The starting design is a helical minibinder of 82 residues that lays its first helix against the target, an antibiotic biosynthesis monooxygenase family protein from Micrococcaceae. Every structure and binding effect here is predicted by computer, not measured.

Target sequence: MDRPDVIYEHAHLNINIKEADAFEAAFASARHFLESAPGCRSVDLLRSIDQPTTYLLKVGWDRIEDHLDIFPKTENARNFGEAIAGYFQTDPLVVHFSG

Starting design: SEAEEEAEDEREYARVFMRYMLALGPLRRAREKAAEYADDPDEPEQAEEARRAVEKLQRLLAAYREEMEELERREEERERRQ

Backbone model:
Amino acid sequence: MDRPDVIYEHAHLNINIKEADAFEAAFASARHFLESAPGCRSVDLLRSIDQPTTYLLKVGWDRIEDHLDIFPKTENARNFGEAIAGYFQTDPLVVHFSG
Amino acid sequence: SEAEEEAEDEREYARVFMRYMLALGPLRRAREKAAEYADDPDEPEQAEEARRAVEKLQRLLAAYREEMEELERREEERERRQ
């Protein structure tokens, strides 16, 4: 059976424009913590054209449980969060989609 | 039961992890404010307020980390018994 549906995490992030370059560099250095996480299929960081202080972090997961239940317990999640969560100006809006 | 305890611990871990991560932004901003006022002789009350905010957030993060470590220890104990 193929895996017809990816579960996409969409995390909407607000970043201080003065720190956008630093945030992108931190993300580039830390993205492997997501890419190597159990169940992770893809990682994309997209910057909004309309609101340059806004990013979409899009992460493909095998199952929603891989993101919500398993990932938080991993060393990967701690390392990723410690590398990038300090840049968030507001709490991220996180939603999931069936792809 | 052990199965119910484990499930409750896993849900608590996820909640504490989220709170921990969400406090990192406020801590960073409080540290920036404290640095902004660190050598400002005209704003001594602002400097003190910023330092207190950093200390409060540091204590909060330390408490969350301790909670996560305790839940990890409980899981390790369950694994040893099985």
């Amino acid at each position: 059976m193929d895996r017809p549906d990816v579960i996409y995490e969409h995390a909407h992030l607000n970043i201080n424009i003065k720190e956008a370059d630093a945030f992108e560099a931190a993300f580039a250095s830390a993205r492997h913590f997501l890419e190597s996480a159990p169940g992770c299929r893809s990682v994309d960081l997209l910057r909004s054209i309309d609101q340059p202080t806004t990013y979409l972090l899009k992460v493909g997961w095998d199952r929603i449980e891989d993101h919500l239940d398993i990932f938080p317990k991993t060393e990967n999640a701690r390392n990723f969060g410690e590398a990038i969560a300090g840049y968030f100006q507001t709490d991220p809006l996180v939603v999931h989609f069936s792809g | 039961s052990e199965a119910e305890e484990e499930a409750e611990d896993e849900r608590e871990y996820a909640r504490v992890f989220m709170r921990y991560m969400l406090a990192l932004g406020p801590l960073r901003r409080a540290r920036e404010k404290a640095a902004e006022y660190a050598d400002d002789p005209d704003e001594p009350e602002q400097a003190e307020e910023a330092r207190r905010a950093v200390e409060k957030l540091q204590r909060l993060l330390a408490a969350y980390r301790e909670e996560m470590e305790e839940l990890e220890r409980r899981e390790e104990e369950r694994e040893r018994r099985q």

At one end of that helix, binder Glu10 forms a salt bridge with target Lys73, while binder Tyr13 and Phe17 gather around target Pro72. In the middle, binder Tyr20 hydrogen-bonds to target Glu82, and binder Met21, Leu22 and Leu24 rest against target Gly81, Asp91 and Ala85, respectively. Farther along, binder Arg28 and Arg29 reach the target's loops. The binder's second helix contributes Arg65, which pairs with target Glu82 but lies near the like charge of target Arg78.

The first mutant combines G25T and R28H. Next to the running best, here the starting design, it is predicted to bind worse. Binder Gly25 grazes target Ala85, Gly86 and Phe88, and binder Arg28 forms a salt bridge with target Glu19. The mutant cannot be placed reliably, so crowding by the larger threonine is only a possible cause.

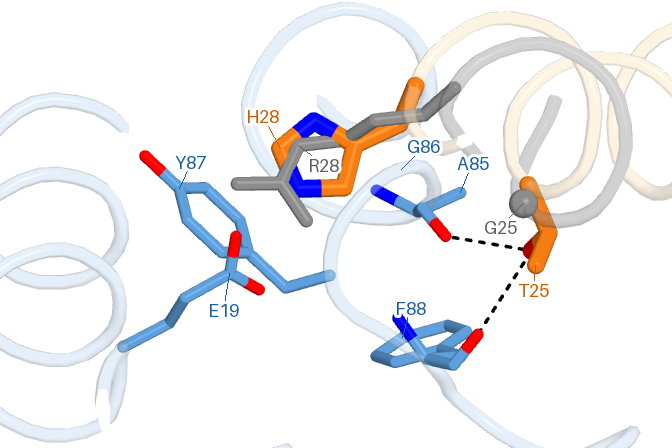
G25T and R28H near target Glu19, Ala85, Gly86 and Phe88, with old side chains gray, new ones orange and target residues blue. Only one of the repeated predictions is pictured each time, with dashes for its possible hydrogen bonds; the text follows the consensus of the predictions, so the two can differ.

With E10K and F17V, predicted affinity falls below the running best. No dependable pose emerges, but lysine would face target Lys73 with a like charge, and valine may not reach target Pro72 and Ala77 as the phenyl ring does.

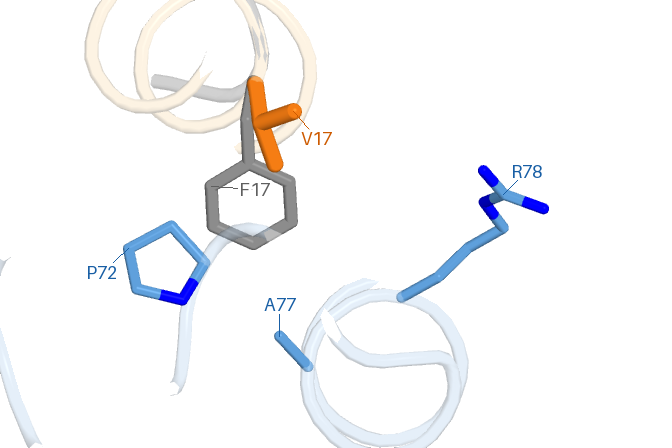
F17V beside target Pro72, Ala77 and Arg78.

The M21L and R29T mutant is expected to bind worse. Binder Met21 covers target Gly81, and binder Arg29 hydrogen-bonds to the backbone of target Phe88. Threonine may be too short for that bond, though the new contacts are uncertain.

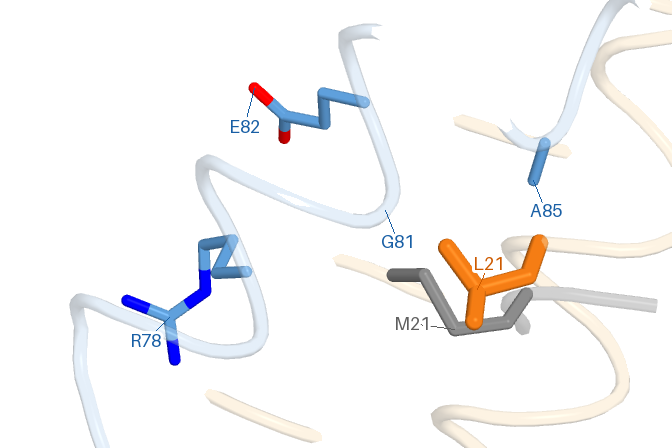
M21L facing target Gly81, Glu82 and Ala85.

Next to the running best, the Y13Q and L22F mutant is modelled as a weaker binder. It gives up the ring lying on target Pro72 and Lys73 and brings a bulky nonpolar group toward target Asp91. Either could hurt, and its placement is unresolved.

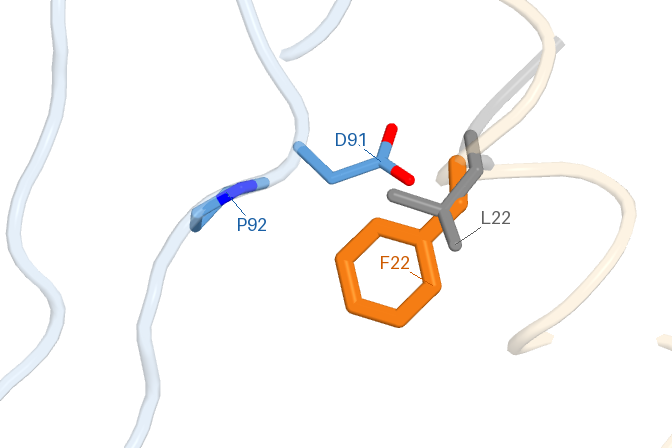
L22F beside target Asp91 and Pro92.

With M21I and L22R, predicted affinity improves over the running best. Isoleucine keeps methionine's contact with target Gly81. Arginine lies against target Asp91 as leucine did and adds a salt bridge, while binder Leu24 gains contact with target Glu82. Matching the aspartate's charge is a plausible reason, although the mutations are not separated. Both are carried forward.

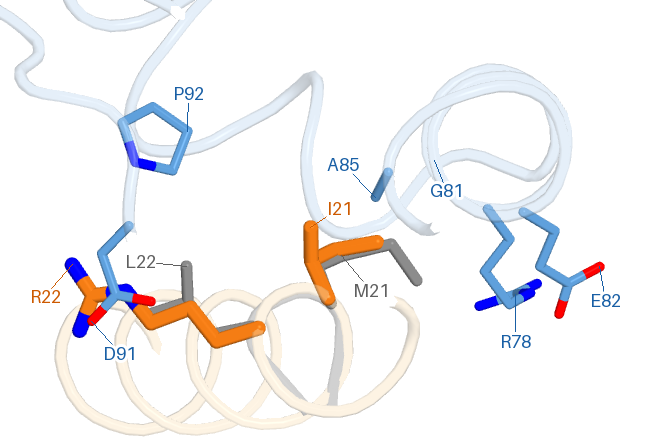
M21I and L22R with target Gly81, Glu82 and Asp91.

The Y13W mutant is predicted to bind far worse. Binder Tyr13 sits against target Pro72 and Lys73, whereas tryptophan yields no trustworthy pose. Being aromatic is apparently not enough, and the larger double ring may not fit.

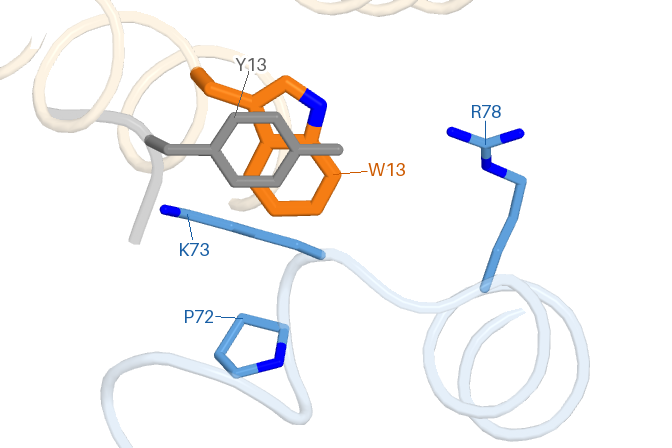
Y13W near target Pro72, Lys73 and Arg78.

Compared with the running best, the R28T and E32Q mutant is expected to bind less well. Glutamine removes a negative charge near target Glu19, but threonine cannot replace arginine's salt bridge to that residue. The loss may outweigh the relief, though the new arrangement is unclear.

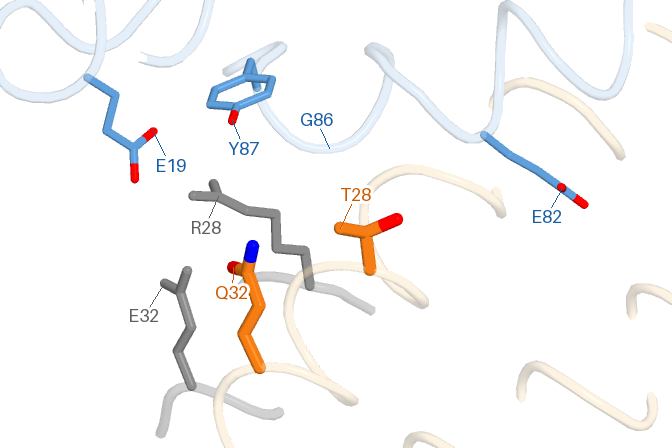
R28T and E32Q near target Glu19, Gly86 and Tyr87.

With Y20N and R22M, computed affinity drops far below the running best. Asparagine is probably too short for tyrosine's hydrogen bond to target Glu82, and neutral methionine cannot form a salt bridge with target Asp91. No reliable structure shows what takes their place.

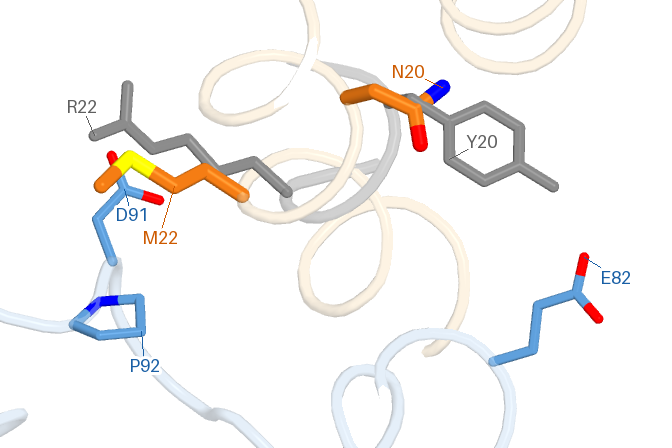
Y20N and R22M with target Glu82 and Asp91.

The R28N mutant is predicted to bind worse. Arginine pairs with target Glu19 and lies along target Gly86 and Tyr87, while asparagine makes only a hydrogen bond to the Gly86 backbone. That bond seems poor compensation for the lost reach and packing.

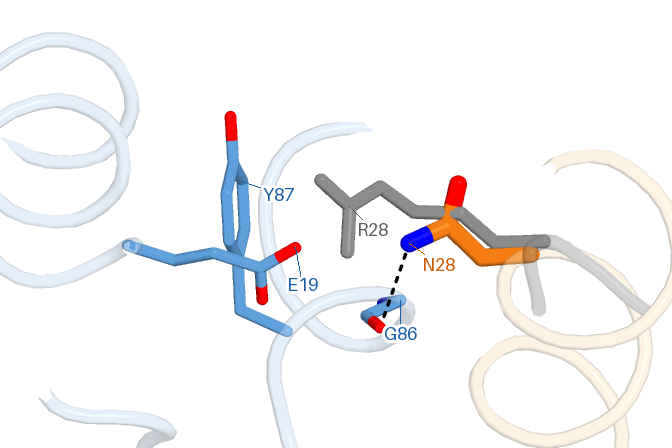
R28N beside target Glu19, Gly86 and Tyr87.

Next to the running best, the A14V mutant is predicted to bind far better. Alanine only brushes target Leu68, whereas valine settles against target Pro72. Its extra methyl groups probably fill space beside the proline ring, burying nonpolar surface with little flexibility to lose. An unfavorable approach between binder Glu10 and target Asp69 also disappears. A14V is kept.

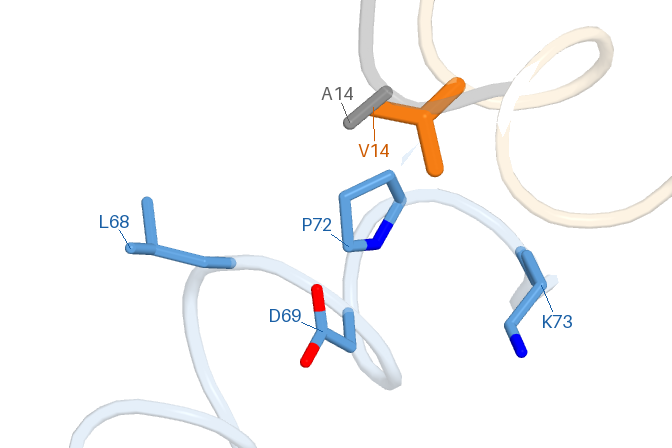
A14V among target Leu68, Asp69, Pro72 and Lys73.

With E10S and R28H, modelled affinity rises above the running best. Serine replaces glutamate's packing and salt bridge at target Lys73 with a hydrogen bond. Histidine likewise trades arginine's salt bridge for a hydrogen bond to target Glu19, and rests against target Glu19 and Gly86. These charged partners can evidently be served without a full opposite charge. Both mutations are carried forward. R28H also appeared in the weaker first mutant, so the accompanying changes seem to matter.

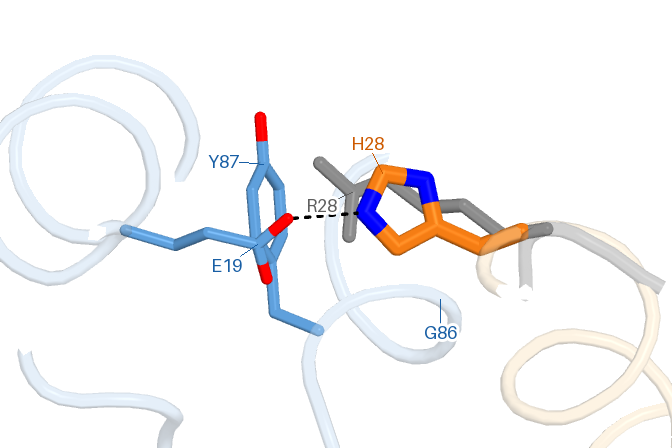
R28H beside target Glu19, Gly86 and Tyr87.

The F17A mutant is expected to bind worse. Phenylalanine spans target Pro72, Ala77 and Arg78, while alanine scarcely reaches the proline. This single mutation suggests that the ring's broad nonpolar surface supports the interface.

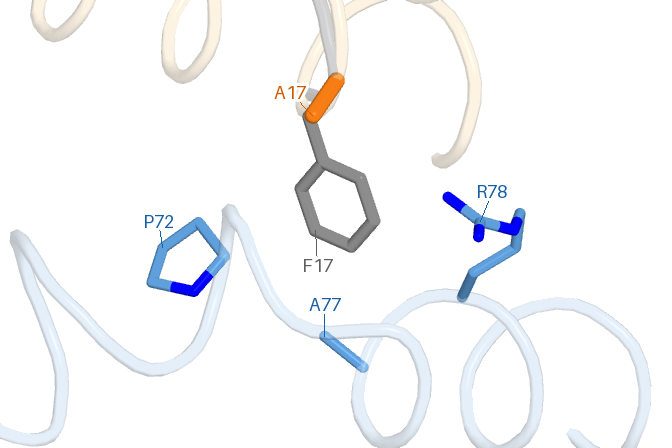
F17A facing target Pro72, Ala77 and Arg78.

Next to the running best, the E72D mutant is predicted to bind about equally well. Binder Glu72, on the second helix, only skims target Arg78, and the shorter aspartate has no lasting contact, so the position looks peripheral. Binder Arg29 gains contact with target Gln89 without evident benefit. The running best keeps its glutamate.

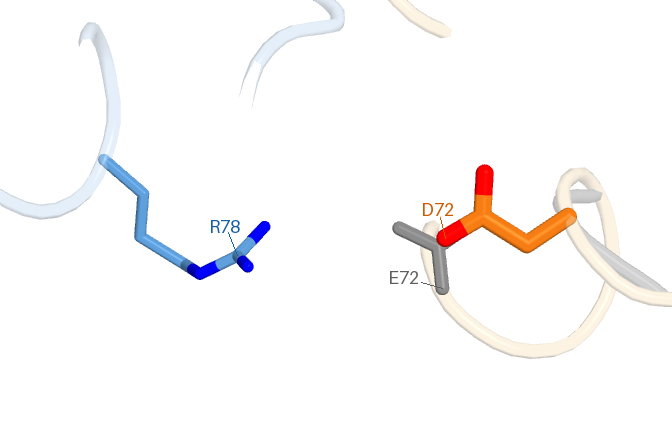
E72D near target Arg78.

With V14A and R22A, predicted affinity falls far below the running best. The alanines give up the packing on target Pro72 and the salt bridge to target Asp91, and binder Phe17 loses touch with target Arg78. This agrees with the earlier gain from A14V, but leaves the share due to binder Arg22 unknown.

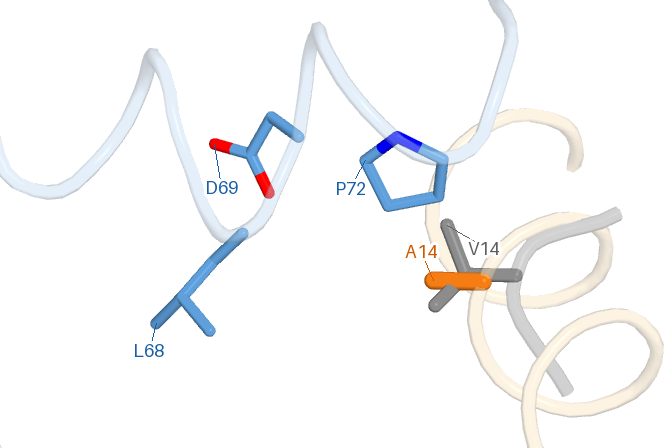
V14A near target Leu68, Asp69 and Pro72.

The Y20R and H28A mutant is modelled to bind far worse. Binder Tyr20 both rests on and hydrogen-bonds to target Glu82, and binder His28 does the same with target Glu19. Alanine cannot stand in for histidine's hydrogen bond. Arginine could in principle pair with the target's Glu82, but no convincing pose supports this.

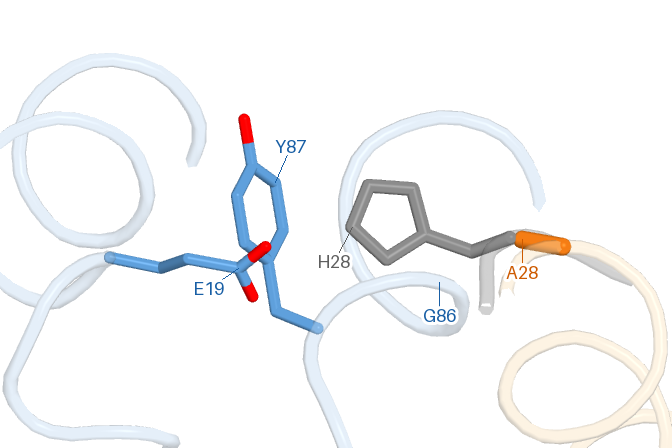
H28A beside target Glu19, Gly86 and Tyr87.

Against the running best, the L24E and R29S mutant is predicted to bind far more weakly. Its placement is uncertain, but glutamate would put a negative charge where leucine touches target Glu82 and Ala85, inviting repulsion. Serine probably cannot reach the backbone of target Phe88 as arginine does.

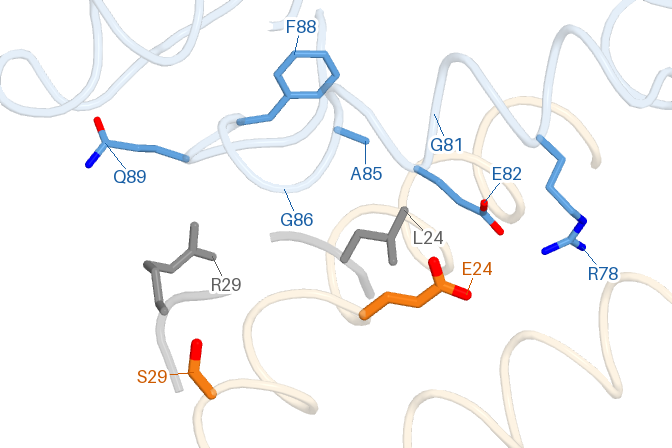
L24E and R29S with target Glu82, Ala85, Phe88 and Gln89.

With H28I and E32H, computed affinity is greatly diminished versus the running best. Isoleucine keeps contact with target Gly86 but loses the hydrogen bond and packing at target Glu19, which the new binder His32 hardly reaches. Binder Leu24 also leaves target Ala85. Removing the like charge near the target's Glu19 apparently cannot offset these losses.

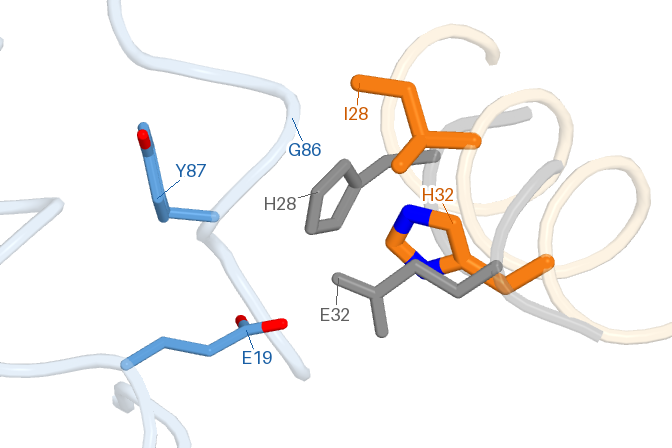
H28I and E32H near target Glu19, Gly86 and Tyr87.

The Y13H and F17Y mutant is expected to bind far worse. The binder shifts: its residue 13 moves from target Lys73 to Gly86, and its residue 17 leaves the patch around target Pro72 for Gly81, Ala85 and Phe88. Binder Leu24 loses target Glu82. The more polar rings may suit the original site poorly, so even swaps among aromatic residues need caution.

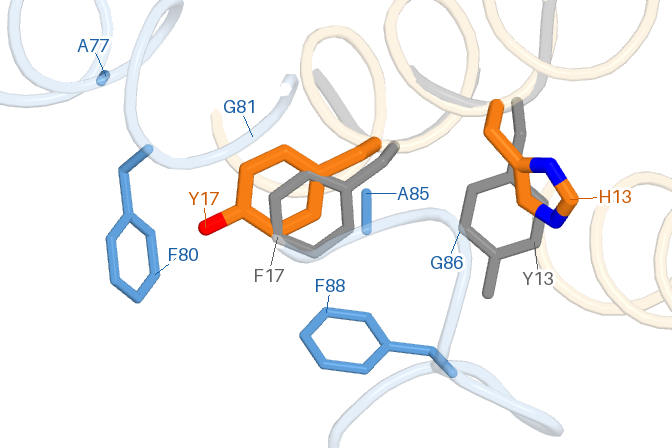
Y13H and F17Y with target Gly81, Ala85, Gly86 and Phe88, the old binder laid onto the new pose.

The best design overall carries E10S, A14V, M21I, L22R and R28H. It is predicted to bind far better than the starting design, and its interface is modelled with confidence.

Final design: SEAEEEAEDSREYVRVFMRYIRALGPLHRAREKAAEYADDPDEPEQAEEARRAVEKLQRLLAAYREEMEELERREEERERRQ

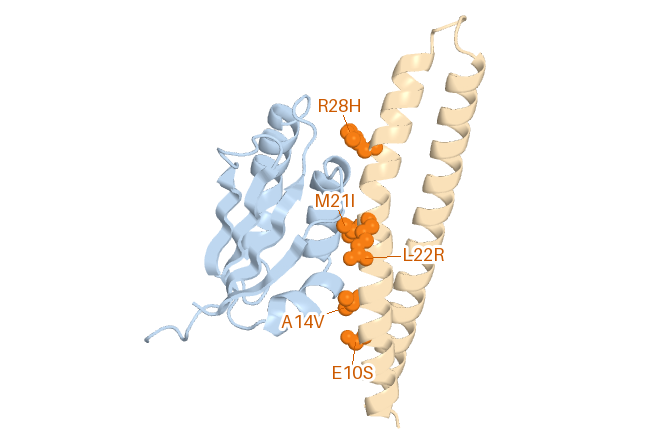
The final complex, with the target pale blue, the binder pale orange and side chains that differ from the start as orange spheres.

For this target, the predictions favor a binder helix with closely fitted nonpolar contacts, flanked by polar side chains that reach their partners. The clearest evidence lies around target Pro72 and Lys73, where the binder does better with valine at 14 and phenylalanine at 17 than with alanine, and with tyrosine at 13 than with tryptophan. At binder position 28, the predictions favor histidine or arginine, which can engage target Glu19 while lying on target Gly86.

The other preferences come from paired mutations and are less certain. They favor nonpolar binder Ile21 and Leu24 over the small target residues Gly81 and Ala85, and positive binder Arg22 opposite target Asp91. Binder Ser10, Tyr20 and Arg29 supply hydrogen bonds to target Lys73, Glu82 and the Phe88 backbone, respectively. The predictions argue against shrinking the side chains around target Pro72, enlarging binder Tyr13, placing new like charges opposite target Lys73 or Glu82, or giving up the contact with target Glu19.